Side-chain substitutions in a minibinder against DMP19

The target was a DMP19 DNA mimic C-terminal domain-containing protein from Paenibacillus athensensis, possibly a single domain of it.

Target sequence: MKEESYIMKEYLTRLLEGKDDDLLLNVLQIIMDKCAYGQRMDALSSAERMIYLLGVFEGEMNNGGFSQYLFNSSGKYAYETVQALKIINAEHTASLLEKSIRIYKNGPTNDGRNEPEEDELMEEQVDALNDLDRQFFAYNDHIHDLQFAYMINHRDEF

The site was largely helical and mixed polar, acidic and aromatic residues, including Asp33, Tyr37, Glu60, Asn63, Ser73 and Phe137. The binder had 77 residues.

Starting binder sequence: RRFRFRFRYFRRRYFRDDDPRDRRFFRQARENFEPLLDRFPRIDPETFFQAFFFAFVANGGDIEAVERELERLAEQQ

Predicted complex (target, then binder):
């Protein structure tokens, strides 16, 4: 019945708010296995690719922050990840990532070069990126819950 | 090689911020990461990082499960 479906959605929503990490982690692991941890990105549907990009972004952020994410090859997906964040309604996080890209690419040592190595970042860039890290870890967007909501709403695409 | 990990931040949205076990969990990851990396030199370091990170988290820190996943991945290389 539609009333039971509404109750299920409310229950799942409350569980998503920090109560059941195992379900989301299992889905993420399936996606990671399917693309061989990024080696076979063309094996993913558009929806699966979205979850992959968000998972990698969050993993890099939780290990070394924006400077690490942008330094590693994951950074080549940074603009697509901004769009993925907007699609799941993580607008504040998308804004932080946009700012971090500008800071990372627009330092003095980056004027005539493609991408800097992290140890070539100016102190001013490092300080600004660290400040964005602190803002990210306030979790104004509940990215975990937004990802899970996306997966539920797009279940047939997985 | 253009890859970096630092274990600088210790939080994941999937774990509670105030969980007293988070420090032990990430210390365990940190202590096992480099020894396992050394055992699997044929896996590209970025691929290794992703596999280690997601398998470690998905299996609640079970290093034997991480090792099995890394062995499976190495056979695909």
């Amino acid at each position: 019945m539609k009333e039971e479906s509404y109750i299920m959605k409310e229950y799942l929503t409350r569980l998503l708010e920090g109560k059941d990490d195992d379900l989301l982690l299992n889905v993420l692991q399936i996606i990671m296995d399917k693309c061989a941890y990024g080696q076979r990105m063309d094996a993913l549907s558009s929806a699966e690719r979205m979850i992959y990009l968000l998972g990698v972004f969050e993993g890099e952020m939780n290990n070394g922050g924006f400077s690490q994410y942008l330094f590693n090859s994951s950074g080549k997906y940074a603009y697509e990840t901004v769009q993925a964040l907007k699609i799941i309604n993580a607008e504040h996080t998308a804004s932080l990532l946009e700012k971090s890209i500008r800071i990372y690419k627009n330092g003095p040592t980056n004027d005539g070069r493609n991408e800097p190595e992290e140890d070539e970042l100016m102190e001013e860039q490092v300080d600004a990126l660290n400040d964005l890290d602190r803002q990210f870890f306030a979790y104004n967007d509940h990215i975990h819950d937004l990802q899970f909501a996306y997966m539920i709403n797009h279940r047939d695409e997985f | 090689r253009r890859f970096r990990f630092r274990f600088r931040y210790f939080r994941r949205r999937y774990f509670r911020d105030d969980d007293p076990r988070d420090r032990r969990f990430f210390r365990q990851a940190r202590e096992n990461f480099e020894p396992l990396l050394d055992r699997f030199p044929r896996i590209d370091p970025e691929t290794f990082f992703q596999a280690f990170f997601f398998a470690f988290v998905a299996n609640g820190g079970d290093i034997e499960a991480v090792e099995r996943e890394l062995e499976r991945l190495a056979e695909q290389q």

All structures and binding effects described here were computed, not measured in a laboratory. Each design was made from and compared with the baseline, the best binder up to that point.

Design 1. Changing phenylalanine 49 to asparagine and alanine 51 to proline hurt predicted binding. Phe49 had rested against target Glu60 and Asn63, and Ala51 against target Tyr37. The variant could not be placed reliably, so its contacts were unknown. Proline may have disrupted helix 3, which carried both positions.

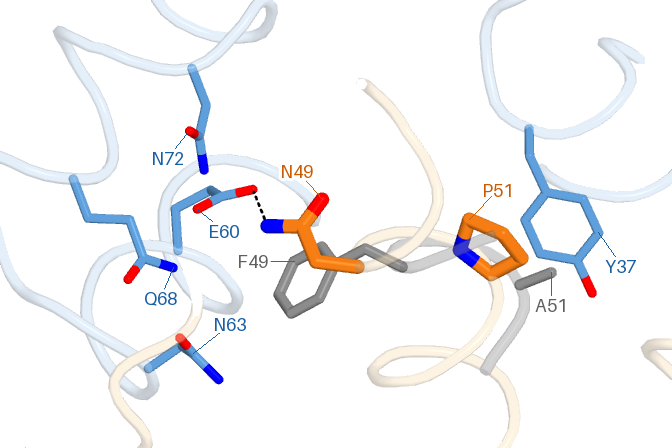
Phenylalanine 49 to asparagine and alanine 51 to proline near target Tyr37, Glu60 and Asn63, with old side chains gray, new ones orange and target residues blue. Dashes in these pictures mark polar contacts in a single prediction; some don't hold up in repeat predictions, and the text doesn't count them.

Design 2. For arginine 8 to glycine with tyrosine 14 to arginine, predicted binding moved neither up nor down. Gly8 lost the arginine's bonds to target Asn63, Asn130 and Asp133, and Arg14 lost the ring's packing against target Asp21, Leu25 and His144. These contacts appeared dispensable, and the baseline stood.

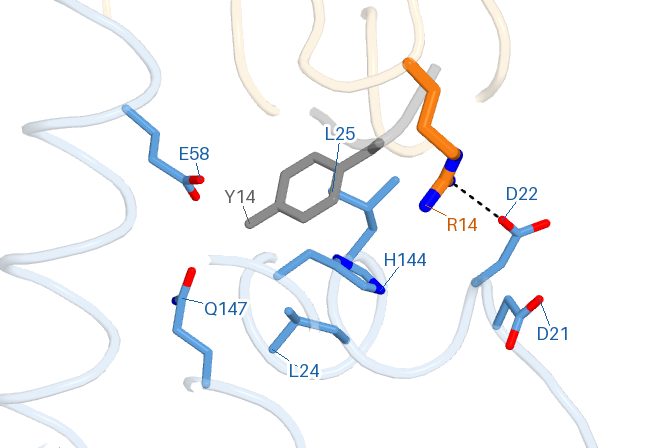
Tyrosine 14 to arginine near target Asp21, Leu25 and His144.

Design 3. Arginine 4 to glutamate with arginine 12 to serine was expected to leave affinity intact. Glu4 turned a salt bridge with target Glu118 into a like-charge approach but kept the backbone hydrogen bond to target Asn72, which perhaps mattered more. Position 12 only grazed the target in either form.

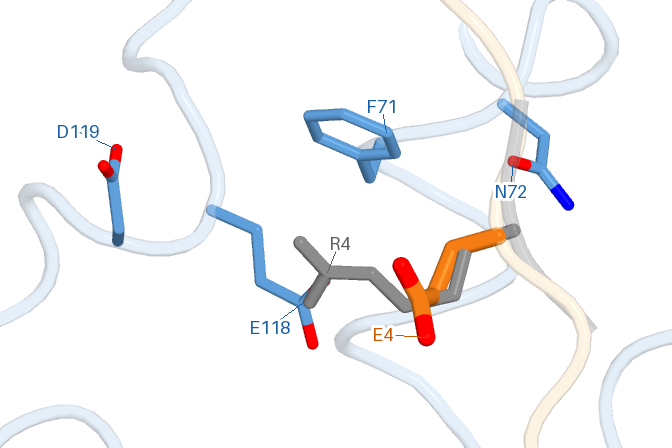
Arginine 4 to glutamate near target Phe71, Asn72 and Glu118.

Design 4. According to the prediction, arginine 11 to tyrosine with tyrosine 14 to arginine made the binder no better or worse at holding the target. Position 11 traded target Phe137 for Leu25, while Arg14 again found no stable partner. Contacts in the binder's N-terminal loop rearranged, suggesting an adaptable segment.

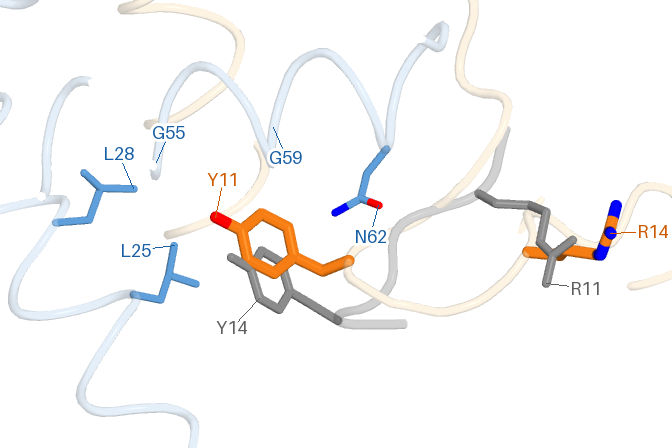
Arginine 11 to tyrosine and tyrosine 14 to arginine near target Leu25 and Asn62, with the old binder superposed on the new pose.

Design 5. Changing threonine 47 to alanine and alanine 58 to arginine helped predicted binding, and this became the baseline. Ala47 retained contact with target Gln39 and added Tyr37, possibly by fitting more closely. Where Ala58 had hardly reached the target, the longer Arg58 hydrogen-bonded to target Asn26 and lay against Gln29. Either substitution could have produced the gain.

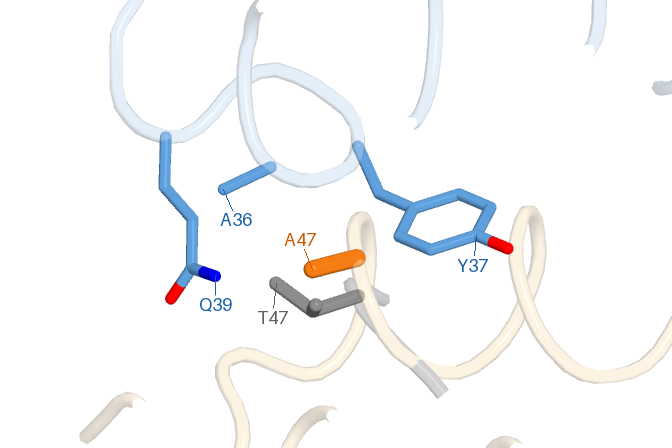
Threonine 47 to alanine near target Ala36, Tyr37 and Gln39.

Design 6. With phenylalanine 3 to tyrosine and phenylalanine 15 to histidine, the predicted trend in binding was flat. Tyr3 loosened the contact with target Asn72, and His15 gave up packing against target Glu58 and His144. Neither phenylalanine seemed essential.

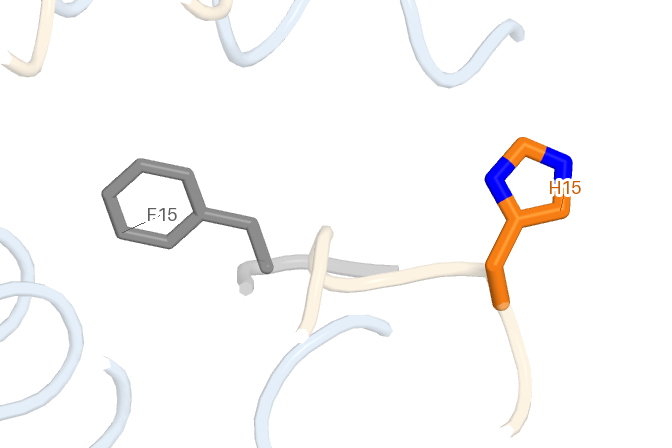
Phenylalanine 15 to histidine, with the old binder superposed on the new pose and no target residue close enough to draw.

Design 7. Phenylalanine 5 to tyrosine with arginine 72 to valine was expected to lower affinity sharply. Position 5 remained marginal to the interface. Val72, in helix 4, could not keep the salt bridge to target Asp33, and binder Glu69 lost its hydrogen bond to target Tyr37. Removing the positive charge was the likelier cause.

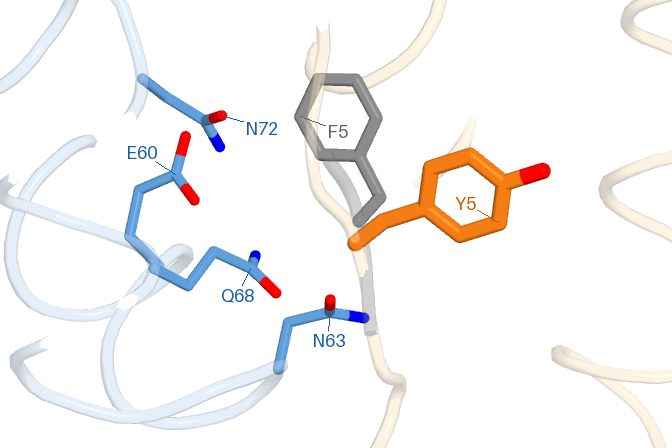
Phenylalanine 5 to tyrosine near target Glu60, Asn63, Gln68 and Asn72.

Design 8. In the prediction, glutamate 46 to aspartate with alanine 55 to asparagine made the binder better at holding the target, and both were carried forward. The shorter Asp46 settled against target Ser73, which Glu46 had only brushed. Asn55 gave a previously unengaged position a hydrogen bond to target Tyr37. Both plausibly improved the fit of helix 3.

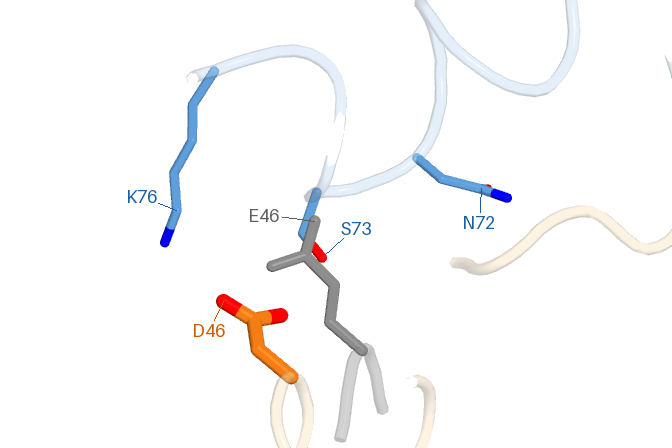
Glutamate 46 to aspartate near target Asn72, Ser73 and Lys76.

Design 9. Changing aspartate 44 to glutamate and arginine 72 to lysine was neutral for predicted binding. Glu44 drew away from target Gln39, while Lys72 preserved the salt bridge with target Asp33. Binder Glu69 again lost its bond to target Tyr37, so the contrast with design 7 pointed to the charge at position 72.

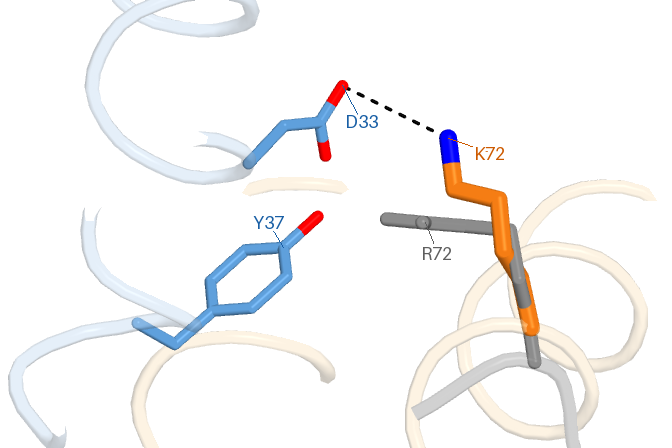
Arginine 72 to lysine near target Asp33 and Tyr37.

Design 10. For phenylalanine 26 to glutamate with phenylalanine 49 to tyrosine, the predicted direction of binding was upward, giving a new baseline. Tyr49 kept the ring against target Glu60 and added hydrogen bonds to target Glu60, Gln68 and Asn72, a polar cluster suited to a hydroxyl. Position 26 had no lasting target contact in either form, although an indirect contribution remained possible.

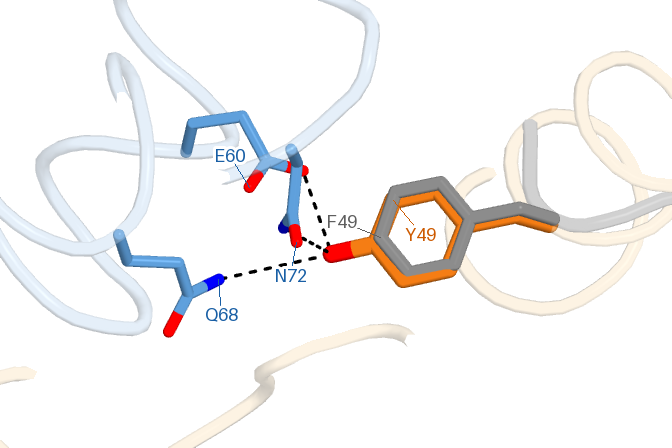
Phenylalanine 49 to tyrosine near target Glu60, Gln68 and Asn72.

Design 11. Aspartate 46 to glutamate with alanine 47 to threonine was expected to lower affinity greatly. Glu46 exchanged a hydrogen bond to target Ser73 for a salt bridge with Lys76, and Thr47 still touched target Gln39. Restoring these larger starting residues may have crowded the beginning of helix 3.

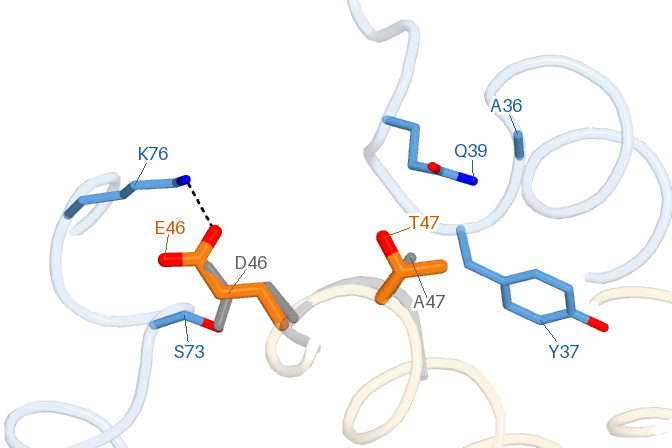
Aspartate 46 to glutamate and alanine 47 to threonine near target Tyr37, Gln39, Ser73 and Lys76.

Design 12. As modelled, phenylalanine 7 to valine with tyrosine 49 to glutamate left the binder's hold about the same. Val7 lost the backbone bonds to target Asn63. Glu49 gave up the tyrosine's hydrogen bonds and sat near the like-charged target Glu60, but new bonds to target Ser73 may have compensated. The baseline kept Tyr49.

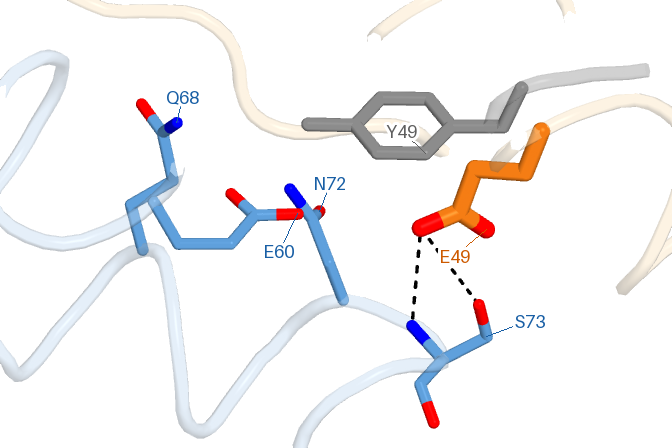
Tyrosine 49 to glutamate near target Glu60, Gln68, Asn72 and Ser73.

Design 13. Changing phenylalanine 7 to alanine and alanine 47 to arginine hurt predicted binding severely. Ala7 disengaged from target Asn63, and binder Tyr9 lost its hydrogen bond to target Asp133. Arg47 still met target Gln39. Because design 12 had tolerated losing the bonds at position 7, bulk at position 47 was the stronger suspect.

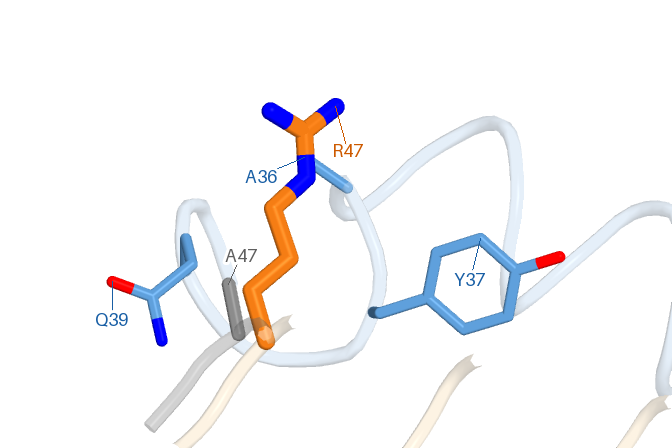
Alanine 47 to arginine near target Ala36, Tyr37 and Gln39.

Design 14. With phenylalanine 7 to arginine and alanine 47 to glutamate, predicted binding moved downward. Arg7 made no steady contact, and binder positions 6, 8 and 9 also lost backbone bonds to target Asn63. Glu47 lay against target Tyr37 and Gln39. Declines with either charge at position 47 suggested a size limit, although the loop substitutions confounded this.

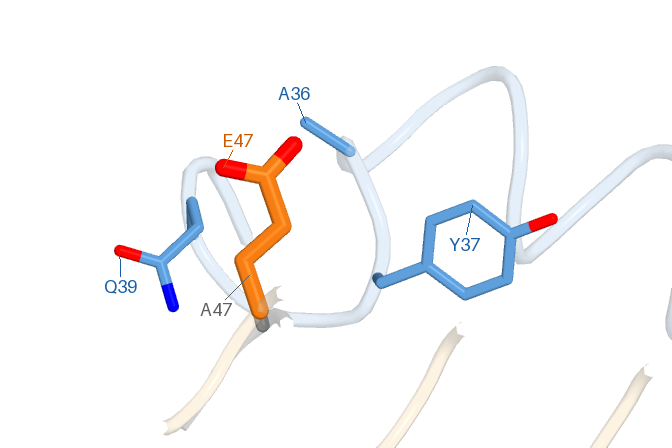
Alanine 47 to glutamate near target Ala36, Tyr37 and Gln39.

Design 15. Alanine 51 to phenylalanine with phenylalanine 54 to glutamine was expected to reduce affinity substantially. Phe51 still met target Tyr37, whereas Gln54 lost that contact, stayed against target Leu28 and Gln29, and hydrogen-bonded to the latter. The binder shifted on the target, perhaps from crowding at position 51 or loss of the ring at 54.

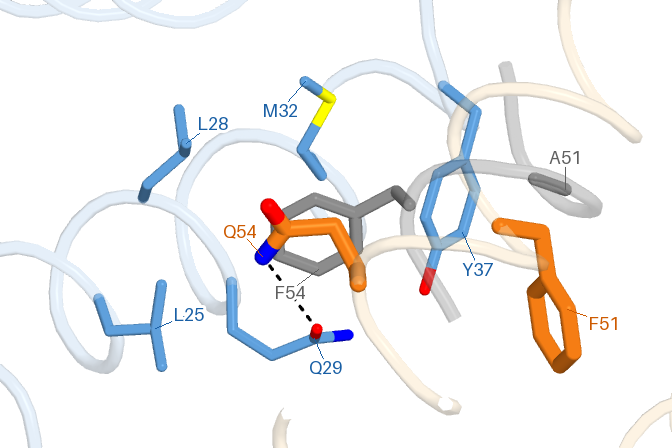
Alanine 51 to phenylalanine and phenylalanine 54 to glutamine near target Leu28, Gln29, Met32 and Tyr37.

Design 16. According to the prediction, arginine 6 to asparagine with alanine 51 to isoleucine made the binder far worse at holding the target. Asn6 kept the backbone bond to target Gln68 but lost Asn63, Gly64 and Ser67. Ile51 remained against target Tyr37, where its branched side chain may have been too large.

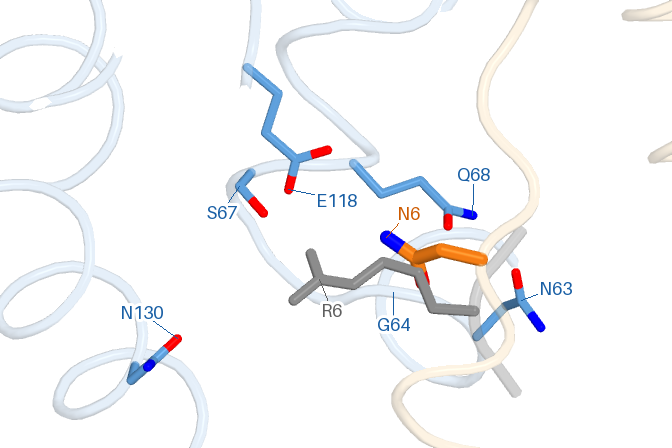
Arginine 6 to asparagine near target Asn63, Gly64, Ser67 and Gln68.

Design 17. Changing arginine 6 to glutamine and alanine 51 to tryptophan greatly hurt predicted binding. Gln6 retained the arginine's contacts apart from target Ser67. Trp51 lay against target Tyr37, and binder Asn55 lost its hydrogen bond to that residue. With the contacts at position 6 mostly preserved, bulk at position 51 was the more probable cause.

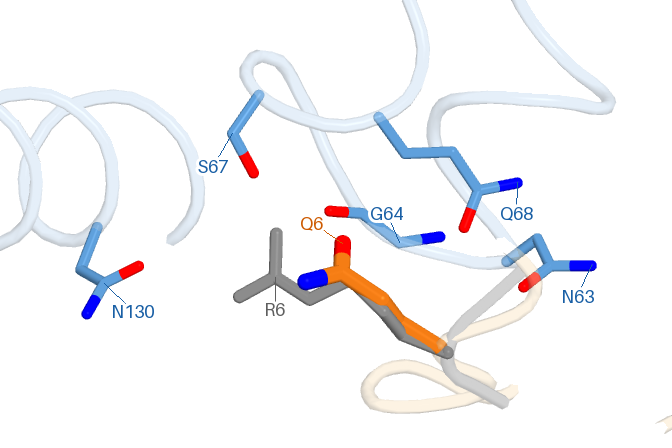
Arginine 6 to glutamine near target Asn63, Gly64, Ser67 and Gln68.

Design 18. For phenylalanine 5 to leucine with arginine 8 to glutamate, predicted binding stayed level. Position 5 remained peripheral. Glu8 kept the backbone bond to target Asn63 but lost Asn130, while binder Arg6 picked up target Asn130 and Asp133, possibly compensating. The baseline was unchanged.

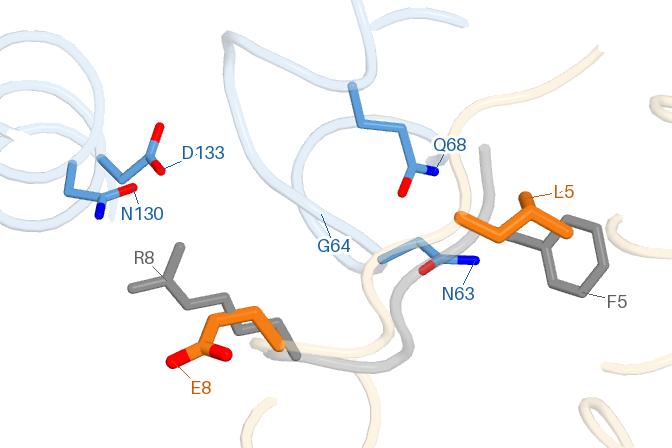
Phenylalanine 5 to leucine and arginine 8 to glutamate near target Asn63, Gln68, Asn130 and Asp133.

Design 10 was the best overall, with a confidently modelled interface and far better predicted binding than the starting binder. It carried the substitutions Glu26, Asp46, Ala47, Tyr49, Asn55 and Arg58.

Final binder sequence: RRFRFRFRYFRRRYFRDDDPRDRRFERQARENFEPLLDRFPRIDPDAFYQAFFFNFVRNGGDIEAVERELERLAEQQ

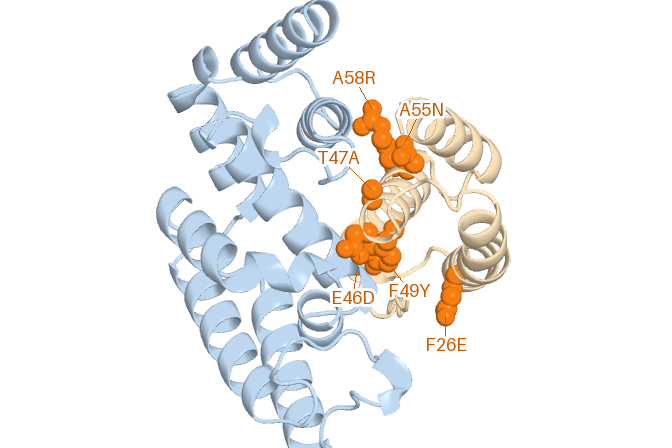
The final complex, with the target pale blue, the binder pale orange and side chains differing from the start as orange spheres.

Because substitutions came in pairs, preferences at single positions were inferences. The predictions favored an interface carried by binder helix 3, with small residues at positions 47 and 51 against target Gln39 and Tyr37, and Phe54 against target Leu28, Gln29 and Tyr37. Around these, they favored polar groups of suitable reach: Asp46 for target Ser73, Asn55 for Tyr37, Arg58 for Asn26, and Tyr49 for Glu60, Gln68 and Asn72, although a design with Glu49 performed comparably. In helix 4, they favored arginine or lysine at position 72 opposite target Asp33.

The binder's N-terminal loop lay along target Asn63 and Gln68 largely through backbone bonds and tolerated several side-chain changes, although Arg6 was never replaced without a predicted loss. The predictions argued mainly against enlarging positions 47 or 51, placing proline within helix 3, and removing the positive charge at position 72.